# Nanobody mutations at the interface with an MmcQ/YjbR family protein

The target is a bacterial MmcQ/YjbR family DNA-binding protein.

Target sequence: MADVSREIVERLRAICLALPEAHEQTAWTGVRWRVRTRTFAHVLLIDDGRPDAYARFVADHGPVTVVTFRAPGDELEAHRQAGPPYFVARWGRDVVGLELREDTDWDELAELLTDSFCVMAPRKLVDRVERPGPAH

Starting nanobody (both chains are numbered sequentially): DVQLVESGGGVVQPGGSLRLSCVASGYTSSISSYGWYRQAPGKEREKVAHILRTGLIYYADSAKGRFTISRDESKNTVYLQMNSLRPEDTAAYYCRAVSYYLNGDYWGQGTLVTVSS

Predicted structure:
């Protein structure tokens, strides 16, 4: 089974490990980033219809790299209504996946992953996140 | 801290149009999503639409095809364009903002929309 490309992992690592006390862990497939005991990002490869639990949400049976993150409430509903390249996972609450493509906007993805961290992390760690700049 | 001020409500005839505005101020760069909700007299508040920081949009069934949510980042303003208005659209309309960074759920004071002959 092929793994997620090194380039994609390195790019996600740069985003995720910039967050306070985030750490990286090899998962049962792919790589996950956690704060304390909670996962806020997970990247994996879907290839040849595997893993089945993920492959059922993508039109191509592979190879396609997906990243999952936490997006509760109104955000979950928006991603569900939008459909591809987003999908809503059934194995957890508030888990959204994104198919990574050449046209993926990595600045937007960084904001989604930062928001996922803020959902999962203790308040004191969220307070240490570098604040986004003013809108303008 | 985030403040929201709605405007643009009024009285229109059935079939008419209105554009609601929600001007956000304060630490608006932290906002993850903006939404519009409405509450008719005697009814529970219901979602109309919301727009994520990424630009992804959700519409409730009652809004699809008639209402359009949009955002102007340069003005820190979120709009709700309402077309083909019906009497059942009569309600107070509220702007909402969510910030995971601030752990905040912010609401405006509302703007009244009345659709009647």
């Amino acid at each position: 089974m092929a793994d997620v490309s090194r380039e994609i992992v390195e790019r996600l690592r740069a985003i995720c490990l910039a967050l306070p006390e985030a750490h990286e862990q090899t998962a049962w497939t792919g790589v996950r980033w956690r704060v304390r005991t909670r996962t806020f990002a997970h990247v994996l490869l879907i290839d040849d219809g595997r893993p089945d639990a993920y492959a059922r949400f993508v039109a191509d049976h592979g190879p396609v790299t997906v990243v999952t993150f936490r997006a509760p409430g109104d955000e979950l509903e928006a991603h569900r209504q939008a459909g591809p390249p987003y999908f809503v996972a059934r194995w957890g609450r508030d888990v959204v996946g994104l198919e990574l493509r050449e046209d993926t906007d990595w600045d937007e993805l960084a904001e989604l992953l930062t928001d996922s961290f803020c959902v999962m992390a203790p308040r004191k760690l969220v307070d240490r996140v570098e604040r986004p700049g003013p809108a303008h | 801290d985030v403040q929201l001020v709605e405007s643009g409500g009024g009285v229109v005839q059935p079939g008419g149009s209105l554009r609601l505005s929600c001007v956000a101020s304060g630490y608006t760069s932290s906002i993850s999503s903006y939404g519009w909700y409405r509450q008719a007299p005697g009814k529970e508040r219901e979602k109309v639409a919301h727009i994520l920081r990424t630009g992804l949009i959700y519409y409730a069934d009652s809004a699809k095809g008639r209402f359009t949510i949009s955002r102007d980042e340069s003005k820190n303003t979120v709009y709700l364009q309402m077309n083909s208005l019906r009497p059942e659209d009569t309600a107070a309309y509220y702007c909402r903002a969510v910030s995971y960074y601030l752990n905040g759920d912010y609401w405006g004071q509302g703007t009244l929309v009345t659709v009647s002959s």

All structures and effects are computed rather than measured, with each outcome drawn from a comparison of predicted interface scores.

## The CDR1 and CDR3 periphery

The first variant combines Ser29Arg in CDR1 with Asn103Lys in CDR3, and computed binding goes up. Ser29 only grazes target Pro132 and Gly133, and the longer arginine extends that light contact to Pro134. Asn103 brushes target Arg123, whereas the lysine has no stable partner. Elsewhere, binder Tyr100 gains a hydrogen bond to the backbone of target Asp74, and binder Arg96 loses its salt bridge to the same residue. Added positive charge may suit this largely acidic site, but the contacts do not explain the gain or single out either mutation. Both are carried forward in the running best.

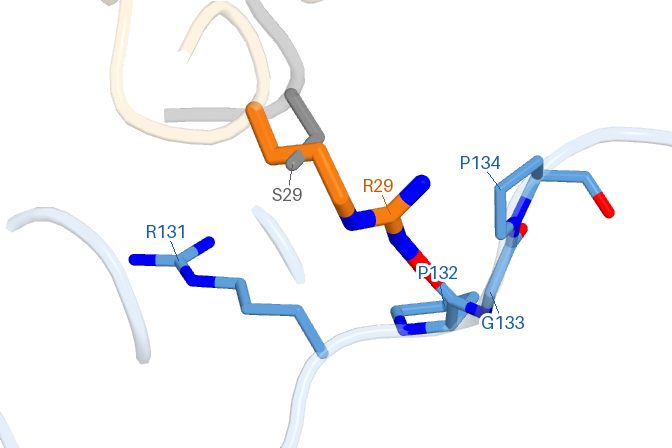
Ser29Arg near target Arg131 to Pro134, with the old binder laid onto the new pose, the old side chain gray, the new one orange and target residues blue. The close-ups each come from a single predicted structure, whose polar contacts are dashed; some don't hold up in repeat predictions, and the text doesn't count them.

## CDR2 and the helix beginning at target Asp74

His50Lys is predicted to bind far more weakly than the running best. His50 lies against target Asp74 and Glu77 and hydrogen-bonds to the Asp74 backbone. Lysine looks like a natural partner for these acids, yet the complex can no longer be modelled with confidence. Fit probably matters more than charge here, with a long, flexible chain a poor substitute for a compact ring.

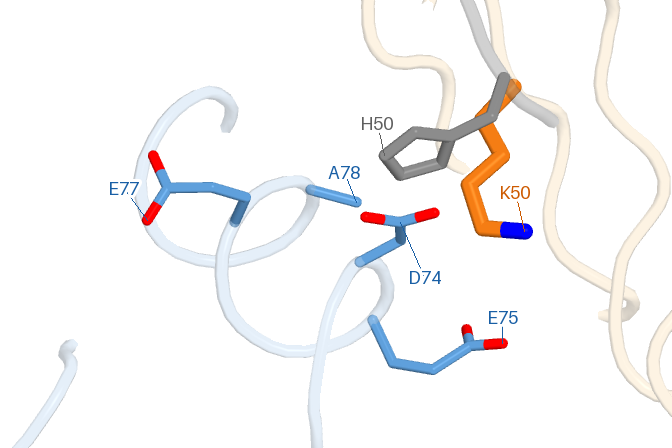
His50Lys beside target Asp74, Glu75, Glu77 and Ala78.

Pairing His50Ser with Tyr58Phe leaves computed binding about the same. Ser50 still touches target Asp74 but gives up the backbone hydrogen bond and the Glu77 contact. Phe58 covers target Glu77, Ala78 and Gln81 just as the tyrosine does. Nearby, target Asp74 exchanges a hydrogen bond with binder Ser33 for one with binder Tyr37. Neither the His50 ring nor the Tyr58 hydroxyl appears essential, although opposing effects could cancel. The pair is not kept.

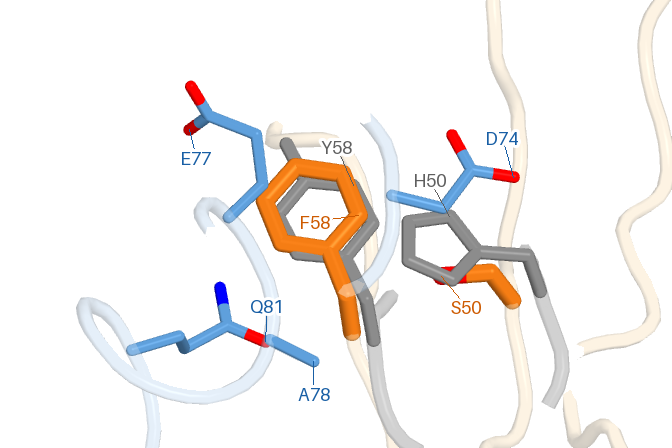
His50Ser and Tyr58Phe with target Asp74, Glu77, Ala78 and Gln81.

Tyr58Ile produces a large predicted loss. Isoleucine reaches the same target residues, Glu77, Ala78 and Gln81, but the nanobody shifts its pose. Binder Lys47 loses its salt bridge to target Glu77 and binder Ser33 parts from target Asp74, while new contacts form around target Glu111, Leu112 and Asp115. Given that phenylalanine is tolerated, the likely requirement is a flat ring against the helix, which a branched aliphatic side chain cannot supply.

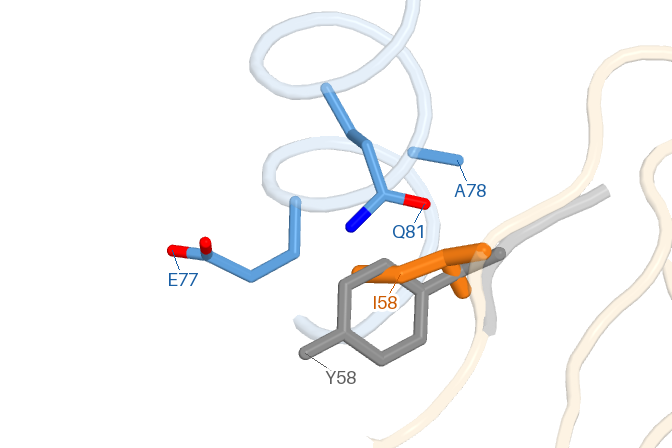
Tyr58Ile against target Glu77, Ala78 and Gln81.

With Thr54Tyr and Tyr58Arg together, computed binding goes down sharply. In the running best, Thr54 sits lightly against target Glu108 and Leu112, and Tyr58 rests on the helix at target Ala78. The variant has no reliable pose from which to read new contacts. Extra bulk at 54 or loss of the ring at 58 could be responsible, and this comparison cannot separate them.

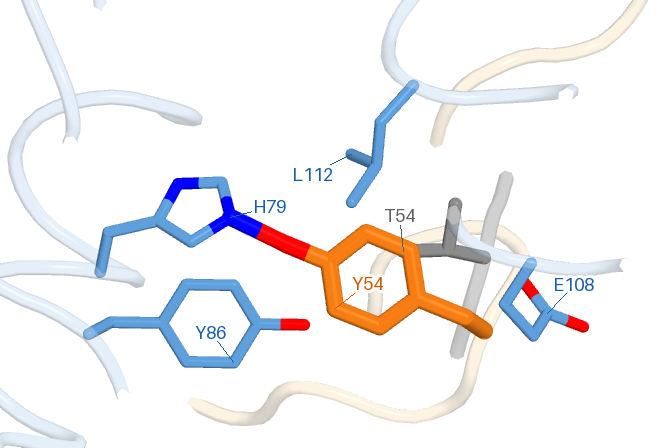
Thr54Tyr near target His79, Tyr86, Glu108 and Leu112.

The combination of His50Tyr and Leu56Phe is far inferior by the score. It enlarges both the residue facing target Asp74 and Glu77 and the one lying against target Ala78, His79 and Ala82. Again the model finds no dependable placement. Crowding along the helix is a plausible cause, but it cannot be assigned to one mutation.

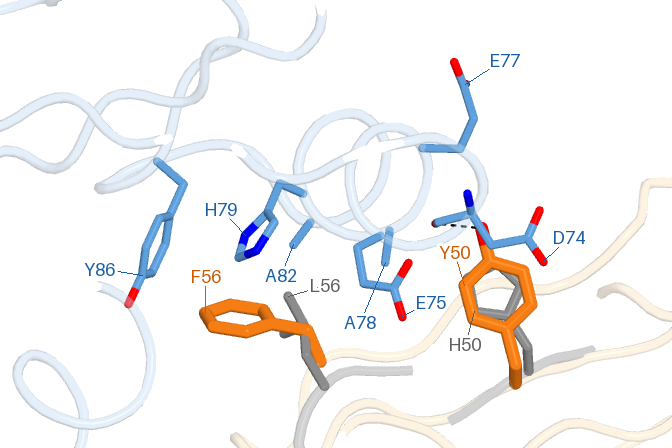
His50Tyr and Leu56Phe along target Asp74 to Ala82, with target Tyr86.

## Side chains across the three loops

Ser32Lys, in CDR1, is predicted to diminish binding. Like the serine, the lysine makes only glancing contact with target Glu75, and it forms no salt bridge. Binder Arg53 loses its salt bridge to target Asp115, and binder Tyr100 loses contact with target Pro72 and its hydrogen bond to the Asp74 backbone. Binder Arg96 regains its salt bridge to target Asp74, and Tyr100 picks up target Asp115 and Arg131. The long side chain seems to disturb its neighbours without finding a partner of its own.

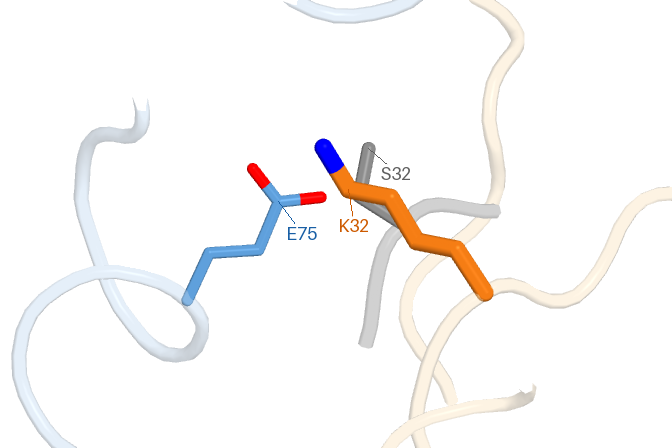
Ser32Lys near target Glu75.

Introducing Leu56Phe with Ile57Leu in CDR2 gives a predicted loss. Phe56 retains target His79 and Ala82 and reaches Tyr86 and Glu108, but leaves Ala78. Position 57 skims target Ala78 and Gln81 with either side chain. The ring's wider reach brings no net benefit in this pair, perhaps because leucine fits the helix more closely, though Ile57Leu may contribute. The loss is milder than when Phe56 accompanies Tyr50, which suggests that Tyr50 adds to the damage in that variant.

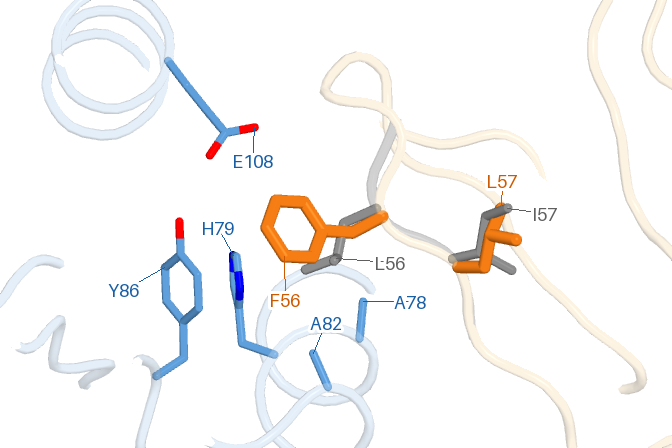
Leu56Phe and Ile57Leu with target Ala78, His79, Ala82, Tyr86 and Glu108.

A variant carrying Ser32Lys and Tyr101Gln is predicted to bind more weakly. In CDR3, Tyr101 lies against target Cys118 and Val126, and glutamine trades this nonpolar contact for a hydrogen bond to target Asp127. Lys32 again scarcely meets target Glu75, and binder Tyr100 again loses its hold on target Pro72 and the Asp74 backbone. Because Ser32Lys is unfavorable alone, the effect of the glutamine is uncertain, but its hydrogen bond does not rescue the variant.

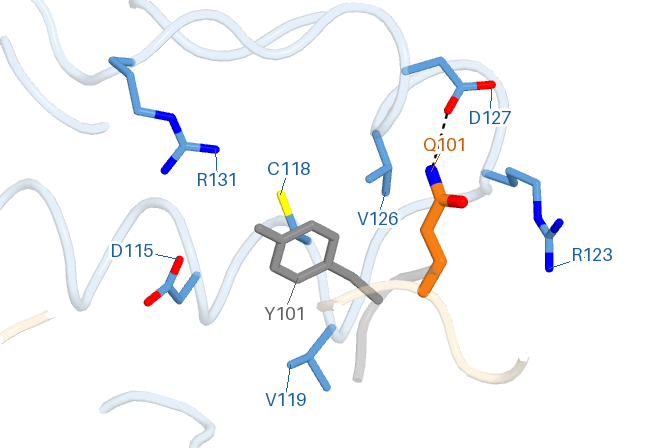
Tyr101Gln among target Cys118, Val119, Arg123, Val126 and Asp127.

Tyr58Arg on its own is predicted to diminish binding greatly. The tyrosine's contacts with target Glu77, Ala78 and Gln81 give way to a complex too uncertain to interpret, even though arginine could in principle pair with Glu77. This mutation is enough to account for the loss seen alongside Thr54Tyr, so the effect of that partner remains unknown. As with isoleucine, the result points to a need for an aromatic ring at 58.

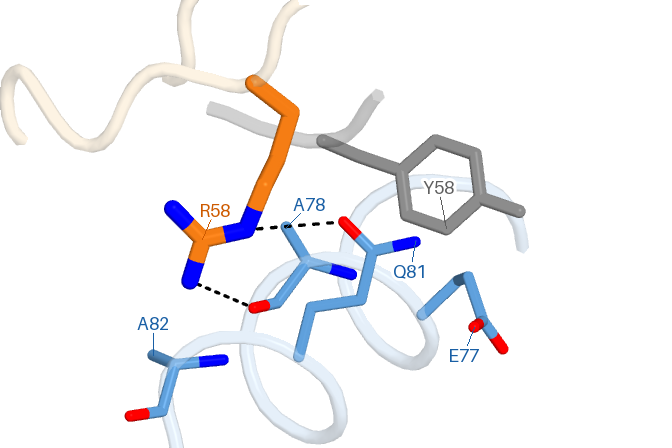
Tyr58Arg beside target Glu77, Ala78, Gln81 and Ala82.

## CDR3, CDR1 and the target's C-terminal region

Tyr100His is predicted to boost binding. In the running best, Tyr100 lies along target Pro72, Gly73 and Asp74 and hydrogen-bonds to Asp74. His100 keeps Pro72, contacts target Glu75, Asp115, Cys118 and Val119, and hydrogen-bonds to Glu75. The smaller polar ring appears to settle between the target's helices, where it can serve both acidic and nonpolar neighbours. Binder Ser32 also gains a hydrogen bond to target Glu75, and binder Tyr37 replaces Ser33 as a partner of target Asp74. This variant becomes the running best.

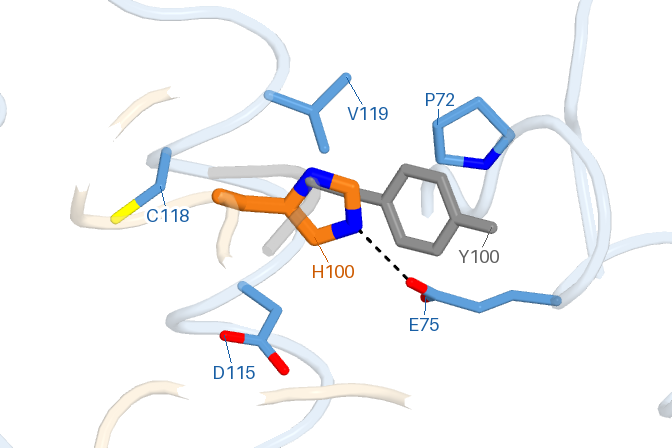
Tyr100His with target Pro72, Glu75, Asp115, Cys118 and Val119, the old binder laid onto the new pose.

Computed binding goes down when Arg29Ile is combined with Val98Asn. Arg29 by now donates a hydrogen bond to the backbone of target Pro132. An isoleucine side chain cannot do this and merely brushes target Arg131 and Gly133. Val98 has a faint contact with target Glu75, which asparagine does not sustain. The missing hydrogen bond is a reasonable explanation, although making position 98 polar could also matter.

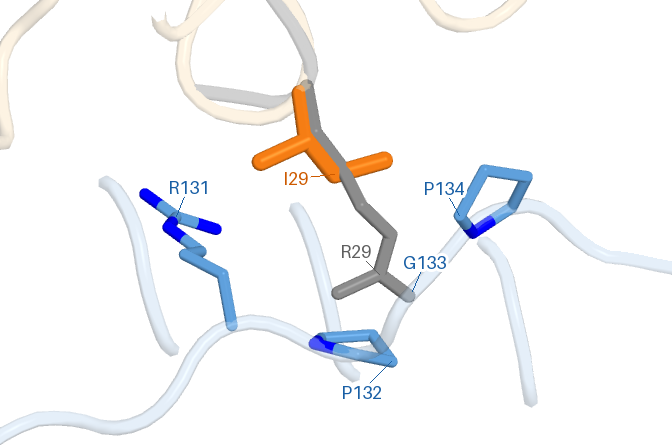
Arg29Ile near target Arg131, Pro132, Gly133 and Pro134.

Tyr27Phe together with Val98Ile is superior by the score. Tyr27 leans on target Arg131, but Phe27 has no lasting target contact, and Ile98 is as marginal to target Glu75 as valine is. The main change involves binder Arg29, which now hydrogen-bonds to the backbones of target Val126 and Val129 and lies against Asp127. Binder Ser32 loses its bond to target Glu75. The gain may therefore be indirect, arising from loop adjustments that place the arginine better, and neither mutation can be credited alone. Both enter the running best.

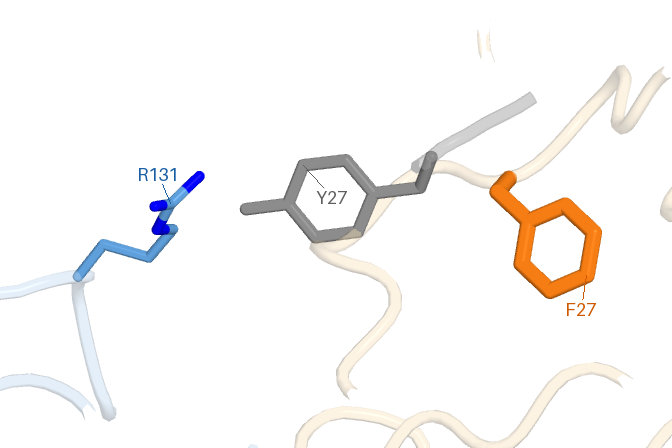
Tyr27Phe near target Arg131.

## The edge of CDR2 at target Gln81

Tyr59Asn makes no appreciable difference to computed binding. Either residue hydrogen-bonds to target Gln81 through its own backbone, which probably explains why the side chain matters so little. The running best keeps Tyr59.

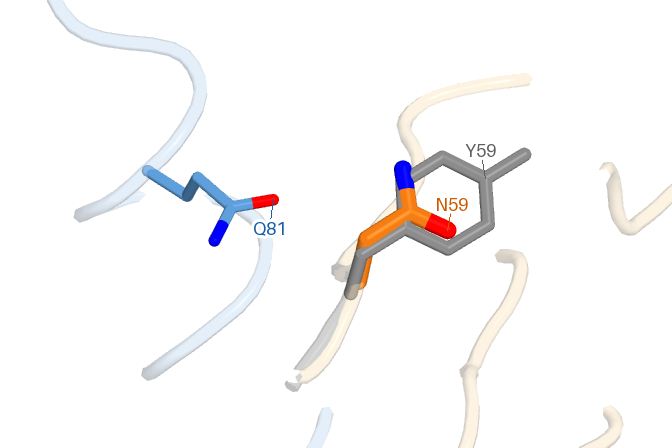
Tyr59Asn beside target Gln81.

Ser32Gly with Tyr59Trp is likewise level by the score. Trp59 preserves the backbone hydrogen bond to target Gln81. Ser32 hydrogen-bonds to target Asp115 in the running best, and glycine gives this up without a replacement. Unless the tryptophan compensates, that bond appears to contribute little. Neither mutation is adopted.

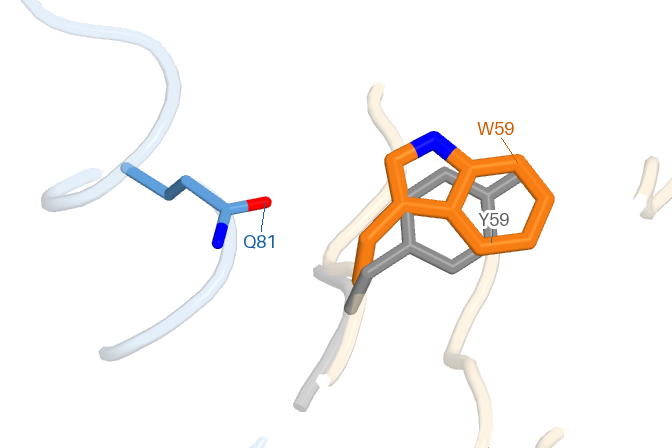
Tyr59Trp beside target Gln81.

## The assembled interface

The best design overall carries Tyr27Phe, Ser29Arg, Val98Ile, Tyr100His and Asn103Lys. It is predicted to bind much more tightly than the starting nanobody, and its interface is modelled with confidence.

Final sequence: DVQLVESGGGVVQPGGSLRLSCVASGFTRSISSYGWYRQAPGKEREKVAHILRTGLIYYADSAKGRFTISRDESKNTVYLQMNSLRPEDTAAYYCRAISHYLKGDYWGQGTLVTVSS

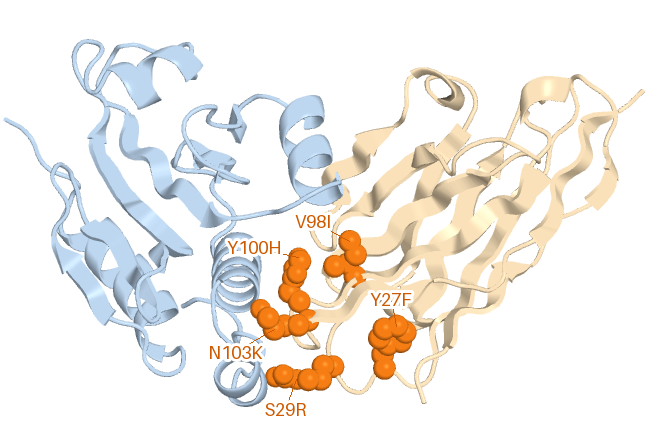
The final complex, with the target pale blue, the binder pale orange and side chains that differ from the start as orange spheres.

The predictions favor a binder that lies closely along the target helix from Asp74 to Ala82. This calls for an aromatic ring at binder position 58, either tyrosine or phenylalanine, and a compact residue such as histidine or serine at 50, supported by leucines at 52 and 56. Histidine is preferred to tyrosine at 100, where it links target Glu75 with the Asp115 to Val119 stretch, and Tyr101 supplies neighbouring nonpolar contact.

Positive charge appears useful where it reaches a partner. In the final model, binder Lys47 and Arg96 pair with target Asp74, and binder Arg53 pairs with target Glu111 and Asp115. Binder Arg29 hydrogen-bonds to the target backbone at Val126 and Val129, and binder Lys103 now does so at Cys118, Val119 and Ala121. Phe27 and Ile98 are favored as a pair, position 32 seems best kept small, and position 59 tolerates varied side chains.

The predictions argue against lysine at 32 or 50 and arginine at 58, despite the acidic residues nearby, and against isoleucine at 58. Larger rings at 50 and 56, and Ile29 with Asn98, are also suspect, although that evidence comes only from paired mutations.